Engineer: How can a binder cover a surface where greasy side chains sit beside acidic, basic and polar ones, all needing different partners? That is the problem at this site on an AsnC family transcriptional regulator from Halobacteria.

The target sequence is: MTSSALDEIDEGILYALQRDARGSTTTDLGNRFGVSASTVSNRIDQLESDGIITGYQATVDYERAGFPLNVLMVCSAPVGERSELAQRVLDIPGVVNVRELMIGENNIRIETVGTSNDDLTRIATALPELGLVLKDEILIRDQYFQPLKQFRIDEDRTGEE

The starting minibinder, 87 residues long, is: SKWEAKAAASGTLAELKQLSKELKKELDGLIEEVERNPGGKSQEYYLQLILLSRRAGRYMKEKDESAEKLKKLVADLVADADAVMAQ

This is the structural model for those sequences.
């Protein structure tokens, strides 16, 4: 039986990494959770190997990075082609995220970034060439993130500080 | 607004597409004005105009929707455009 069940240390690691991966060291996490740094490192390796941690990415404020047009493009794709189409869509410059939804229409959601109307037009004209039907373009004002609070653990372990 | 009145008077696909074309022309004029005088309006206003103009462009080229459905879409477009243009 593969162990996909998360214990308290696993969840604490996930919470800390979701909150601040770059600022989370195995030493600090080990001290916090009452285990060795090598135990934390081994747990992180296992979480990655098991595919529970799928990657690490910086979060970016695109407007401050020079891309003021942050637009959600809503598309419909034919049934049975959506996975391959999602990958091709990701190859379009300016596309930063694709969500495949389990509904019959408006089932491909594409987050795009651009500097100008011309950038949006370039993306929008590429989508029909892939067989997608563009249904809507919605300006994204802001995005907000937080770790899954169920991963937060109780840090009142006695005798460890 | 004049756009709301025009939308209420439009019932055929051709009328609705023509209204969308006329609205796009006005929105594009406002976009050009902001680009000429960038300090006069907020960035949000400018980006909203761009997206409204793009939506009007899609409706003026609509091929597959019924007149009833397009009339609802154009009414929503006009309401949104009026709200932005009132800023």

Analyst: Every structure and outcome here is computed from models of the complex, not measured. The binder meets the target with its third helix, presenting hydrophobic Leu47, Ile50 and Leu51 between Glu44 at one end and Arg54 and Arg58 at the other.

Engineer: What happens when a candidate changes the binder's Lys25 to Ala and Ile50 to Leu?

Analyst: The pair is predicted to be neutral, so the starting design stays. Position 25, on helix 2, makes no lasting target contact either way. Position 50 shifts from the target's Asn117 to its Leu69, possibly an even trade.

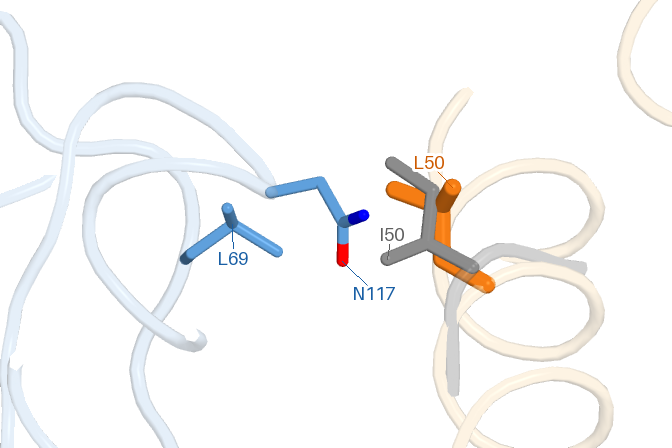
Ile50 to Leu, with the old side chain gray, the new one orange, and target residues Leu69 and Asn117 blue. Throughout, dashed lines are the polar contacts of just the one model drawn; the text counts only contacts that most of the models share.

Engineer: What about Arg54 to Asn?

Analyst: That is a large predicted loss. Arg54 hydrogen-bonds to the target's Asn117, Thr121 and Leu120 backbone, lies against Leu120 and Glu137, and forms a salt bridge with Glu137. Short, uncharged asparagine probably cannot span that network, and the binder has no reliable placement with it.

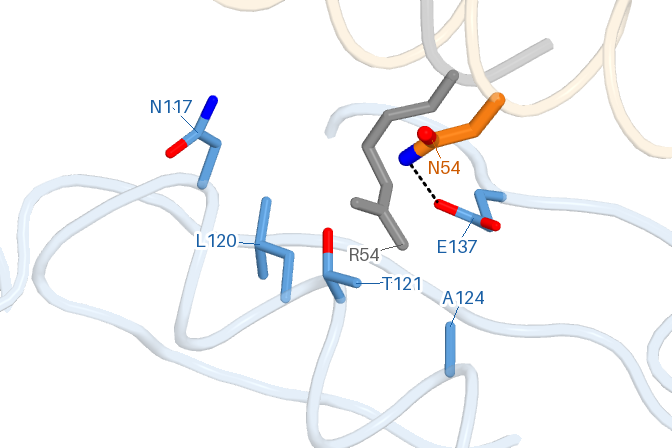
Arg54 to Asn, near target residues Asn117, Leu120, Thr121 and Glu137.

Engineer: And Leu77 to Phe, on helix 4?

Analyst: The modelled interaction is about the same, and the mutation is not kept. Neither side chain stays in touch with the target, which likely explains the indifference.

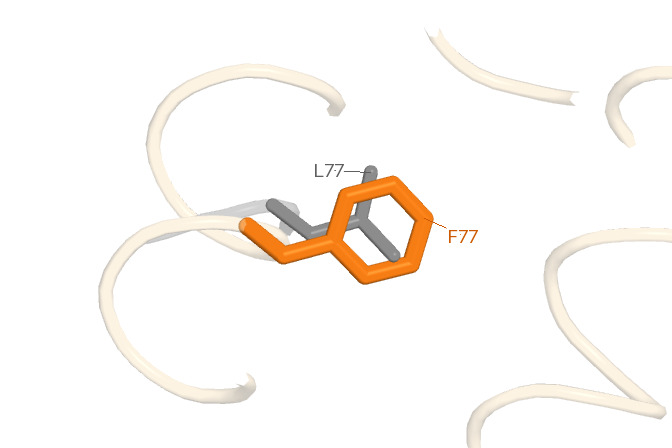
Leu77 to Phe, with no target residue near enough to draw.

Engineer: Back on helix 3, how does Leu47 to Tyr fare?

Analyst: It is predicted to be beneficial, and this candidate becomes the best design so far. Tyrosine rests on the same target residues as leucine: Pro68, Leu69 and Leu139. Its broad ring may cover this hydrophobic patch more fully.

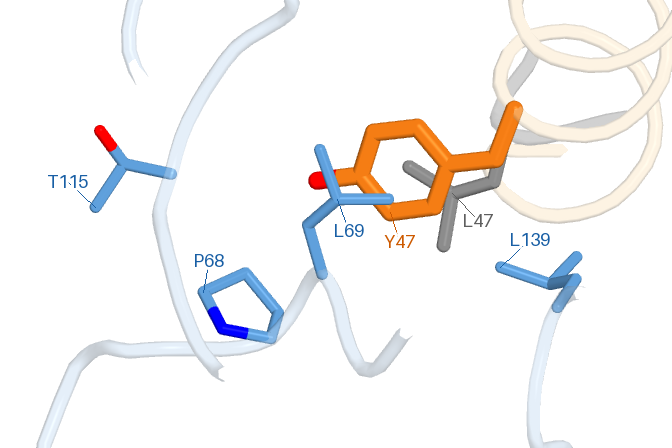
Leu47 to Tyr, beside target residues Pro68, Leu69 and Leu139.

Engineer: With Tyr47 carried forward, what does Arg58 to Tyr do?

Analyst: The modelled interaction gets much weaker. Arg58 forms salt bridges with the target's Asp136 and Glu137, acidic neighbours on a strand. Tyrosine offers them no positive charge, which may be why no dependable arrangement of the complex emerges.

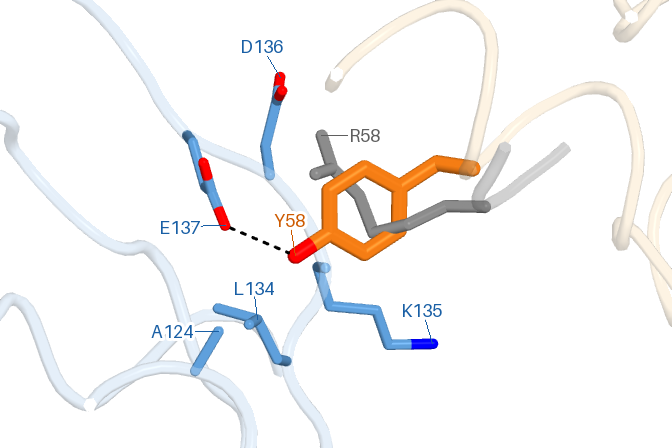
Arg58 to Tyr, near target residues Leu134, Asp136 and Glu137.

Engineer: What comes of changing Ile50 to Val?

Analyst: It is expected to hurt. Both side chains lean on the target's Asn117, so the contacts alone do not explain the loss. Valine is a carbon smaller and may fit less snugly.

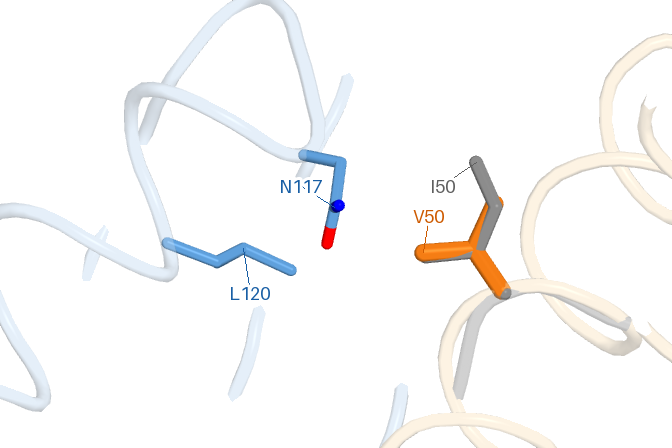
Ile50 to Val, with target residues Asn117 and Leu120.

Engineer: Suppose a candidate combines Gln43 to Arg with Arg58 to Asn?

Analyst: That is predicted to be strongly deleterious, leaving the binder's position uncertain. Gln43 only grazes the target's Glu63 and Pro68, whereas Arg58 pairs with Asp136 and Glu137. Losing those salt bridges is the likelier cause, although the new Arg43 could contribute.

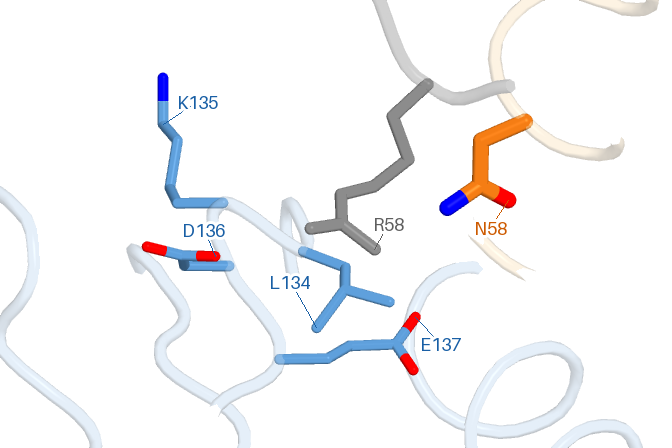
Arg58 to Asn, alongside target residues Leu134 through Glu137.

Engineer: How about Glu44 to Arg?

Analyst: The modelled interaction gets weaker. Glu44 makes a salt bridge with the target's Arg141. The replacement still touches Arg141 but brings positive charges together, so attraction presumably gives way to repulsion.

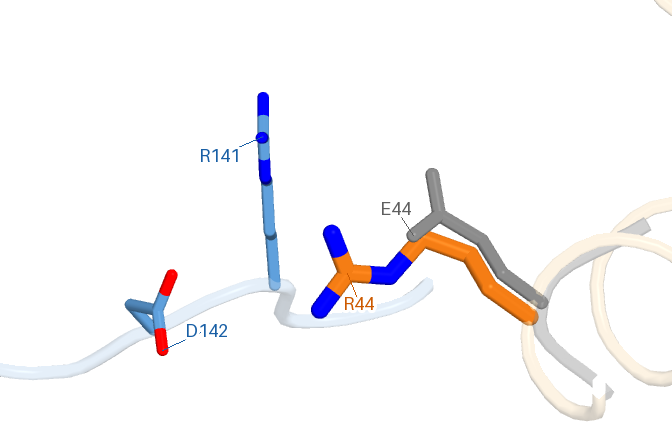
Glu44 to Arg, near target residues Arg141 and Asp142.

Engineer: What do Leu51 to Val and Arg55 to Ser do together?

Analyst: They give a predicted loss. In the best design so far, Leu51 sits against the target's Val71 and Glu137, while valine meets Ile138 and Leu139 instead. Binder position 55 only brushes Asp136, plus Glu137 as serine. Altered packing at 51 is a plausible cause, but the mutations are not separated.

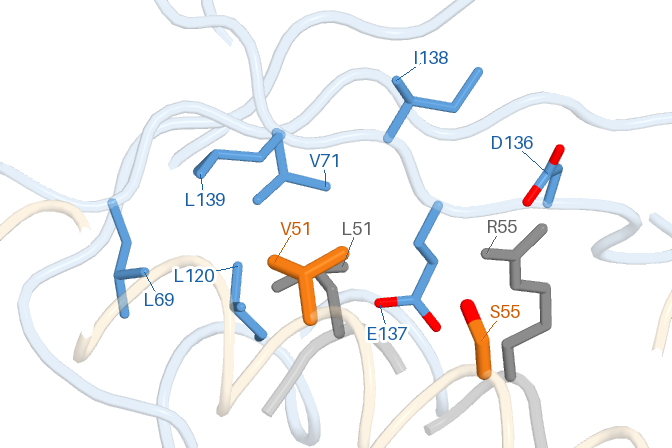
Leu51 to Val and Arg55 to Ser, with target residues Val71 and Asp136 through Leu139.

Engineer: And Arg54 to Asn, now with Tyr47 present?

Analyst: Again it is expected to hurt badly, and the binder finds no convincing placement. The ring at 47 apparently cannot make up for arginine's hydrogen bonds and its salt bridge to the target's Glu137.

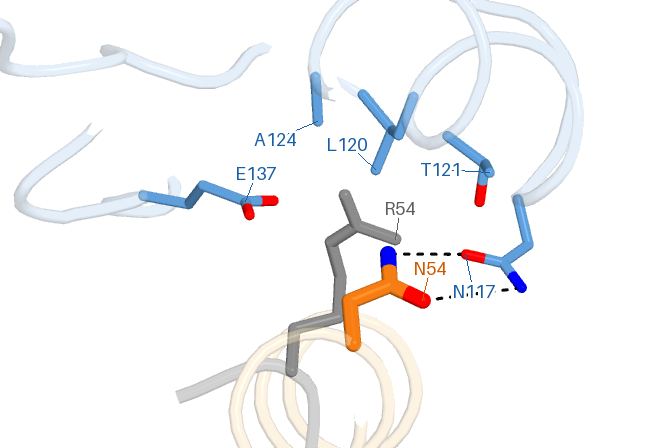
Arg54 to Asn, among target residues Asn117, Leu120, Thr121 and Glu137.

Engineer: What if Tyr47 to Leu comes with Arg54 to Tyr?

Analyst: The predicted loss is large, with no trustworthy model of the new contacts. Leucine undoes the earlier gain on the target's hydrophobic patch, and tyrosine at 54 cannot form a salt bridge with Glu137. Both mutations probably contribute.

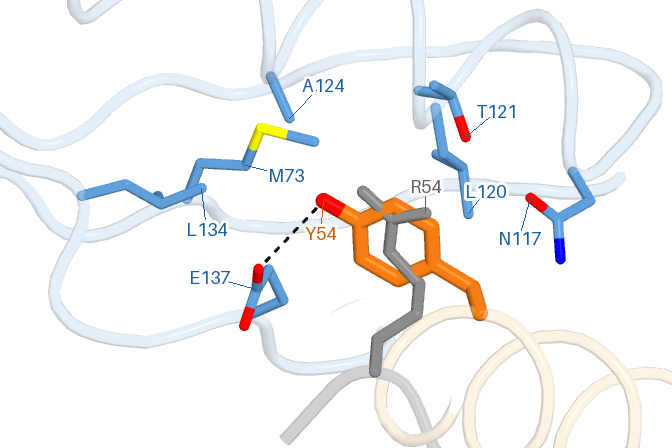
Arg54 to Tyr, near target residues Asn117, Leu120, Thr121 and Glu137.

Engineer: How does a candidate with Gln43 to Asn and Leu51 to Ile compare?

Analyst: It is predicted to be deleterious. Asn43 skims the target's Glu63 and no longer reaches Pro68. Ile51 keeps the target's Val71 but exchanges Glu137 for Leu139. Branching next to the backbone, as in valine, may suit this spot poorly, though Asn43 could share the blame.

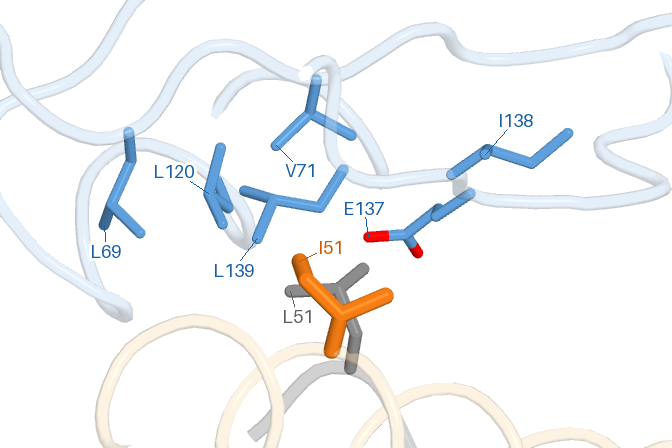
Leu51 to Ile, beside target residues Val71, Glu137 and Leu139.

Engineer: And Leu51 to Tyr together with Arg58 to Leu?

Analyst: The modelled interaction becomes far weaker, and the binder cannot be placed with confidence. Leu58 has no charge for the target's Asp136 and Glu137, while Tyr51 may crowd the space by Val71. Either could be responsible.

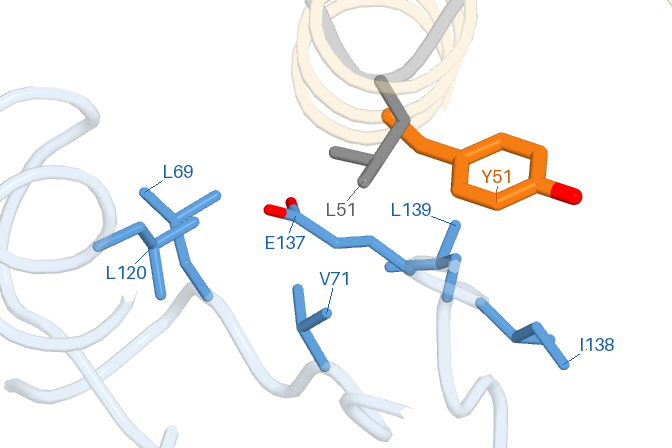
Leu51 to Tyr, with target residues Val71, Glu137 and Leu139.

Engineer: What does Leu51 to Ala do alone?

Analyst: It brings a large predicted loss, with no settled binding geometry. Alanine's methyl group probably falls short of the target's Val71 and Glu137, leaving a gap in the middle of the interface.

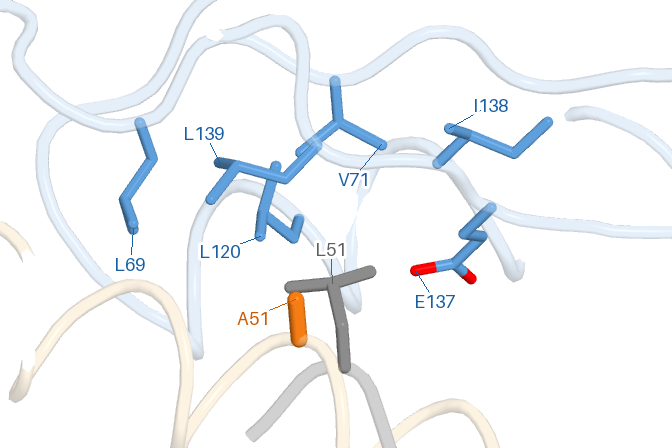
Leu51 to Ala, near target residues Val71, Glu137 and Leu139.

Engineer: And Leu51 to Tyr by itself?

Analyst: That too is predicted to be strongly deleterious. Even with Arg58 intact, the docking is uncertain. Tyrosine may be too bulky or too polar for leucine's place against the target's Val71. With smaller and differently branched residues also faring worse, position 51 appears to need a particular shape.

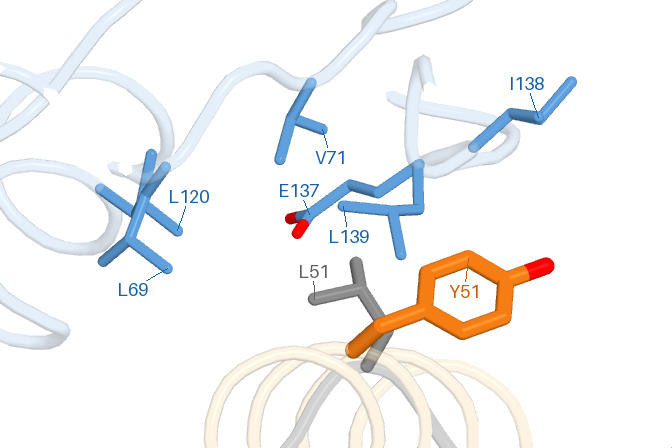
Leu51 to Tyr, among target residues Leu69, Val71, Glu137 and Leu139.

Engineer: What about Glu44 to Val with Arg54 to Lys?

Analyst: The pair is expected to hurt greatly, and no reliable complex results. Valine gives up the salt bridge to the target's Arg141. Lysine stays positive but lacks arginine's flat guanidinium group, which donates hydrogen bonds in several directions. Charge alone may be insufficient at 54, but this pair cannot establish that.

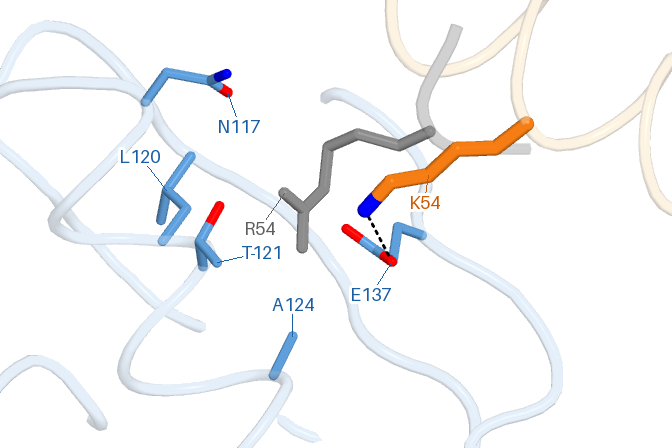
Arg54 to Lys, beside target residues Asn117, Leu120, Thr121 and Glu137.

Engineer: How do Leu51 to Ile and Arg54 to Thr fare?

Analyst: The modelled interaction is much weaker, and where the binder sits is unclear. Threonine seems too short to link the target's Asn117, Thr121 and Glu137 as arginine does. Ile51 appears in a milder loss earlier, which points toward Thr54 without isolating it.

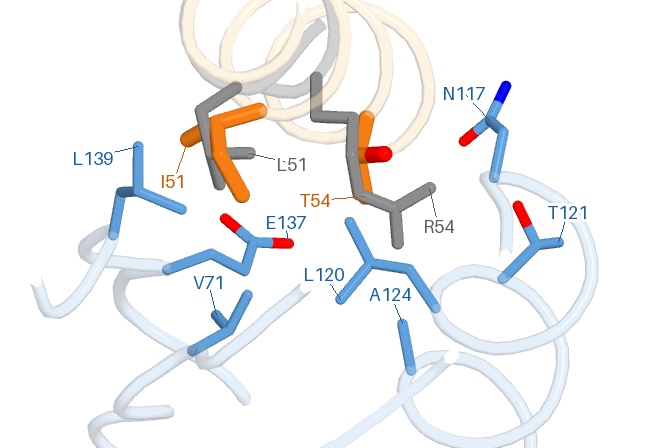
Arg54 to Thr and Leu51 to Ile, with target residues Val71, Asn117, Thr121 and Glu137.

Engineer: What happens with Tyr47 to Phe and Leu77 to Phe?

Analyst: They give a predicted gain, and both are kept. Phe47 covers the target's Pro68, Leu69 and Leu139 just as tyrosine does, while position 77 still makes no lasting contact. Since Phe77 alone is neutral in the starting design, Phe47 is the likelier source. Shedding the hydroxyl may suit this nonpolar patch, though the contacts show no difference.

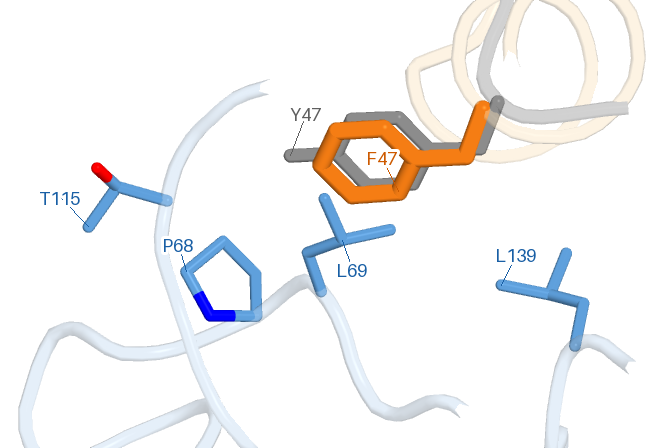
Tyr47 to Phe, beside target residues Pro68, Leu69 and Leu139.

Engineer: Which design comes out best overall?

Analyst: That one, which differs from the start by Leu47 to Phe and Leu77 to Phe. Its modelled interaction is far stronger than the starting design's, and its interface is predicted with confidence.

Its sequence is: SKWEAKAAASGTLAELKQLSKELKKELDGLIEEVERNPGGKSQEYYFQLILLSRRAGRYMKEKDESAEKLKKLVADFVADADAVMAQ

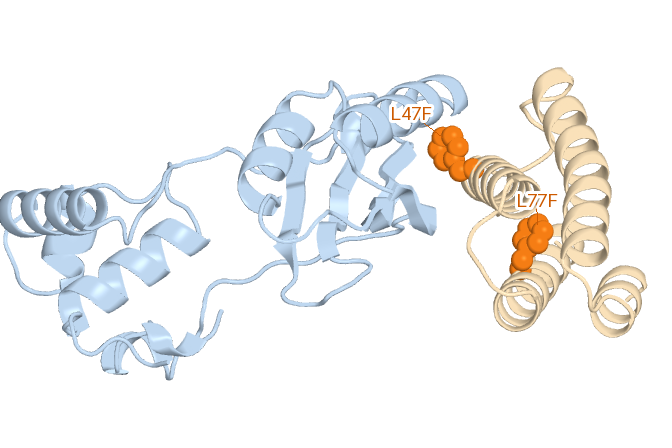
The whole final complex, with the target pale blue, the binder pale orange, and side chains that differ from the start as orange spheres.

Engineer: So what does this target want from a binder?

Analyst: The predictions favor a helix with a hydrophobic middle and complementary charges at either end. In the middle, they favor an aromatic ring at binder position 47, apparently best as phenylalanine, over the target's Pro68, Leu69 and Leu139. Leucine is preferred at 51, against Val71 and Glu137, and isoleucine or leucine serves at 50. At the ends, they favor glutamate at 44 facing the target's Arg141, arginine at 54 linking Asn117, Leu120, Thr121 and Glu137, and arginine at 58 pairing with Asp136 and Glu137.

They disfavor a positive charge at 44, a smaller side chain at 50, and shrinking, enlarging or probably rebranching Leu51. Above all, they favor keeping Arg54 and Arg58, since every candidate that replaces either shows a large predicted loss.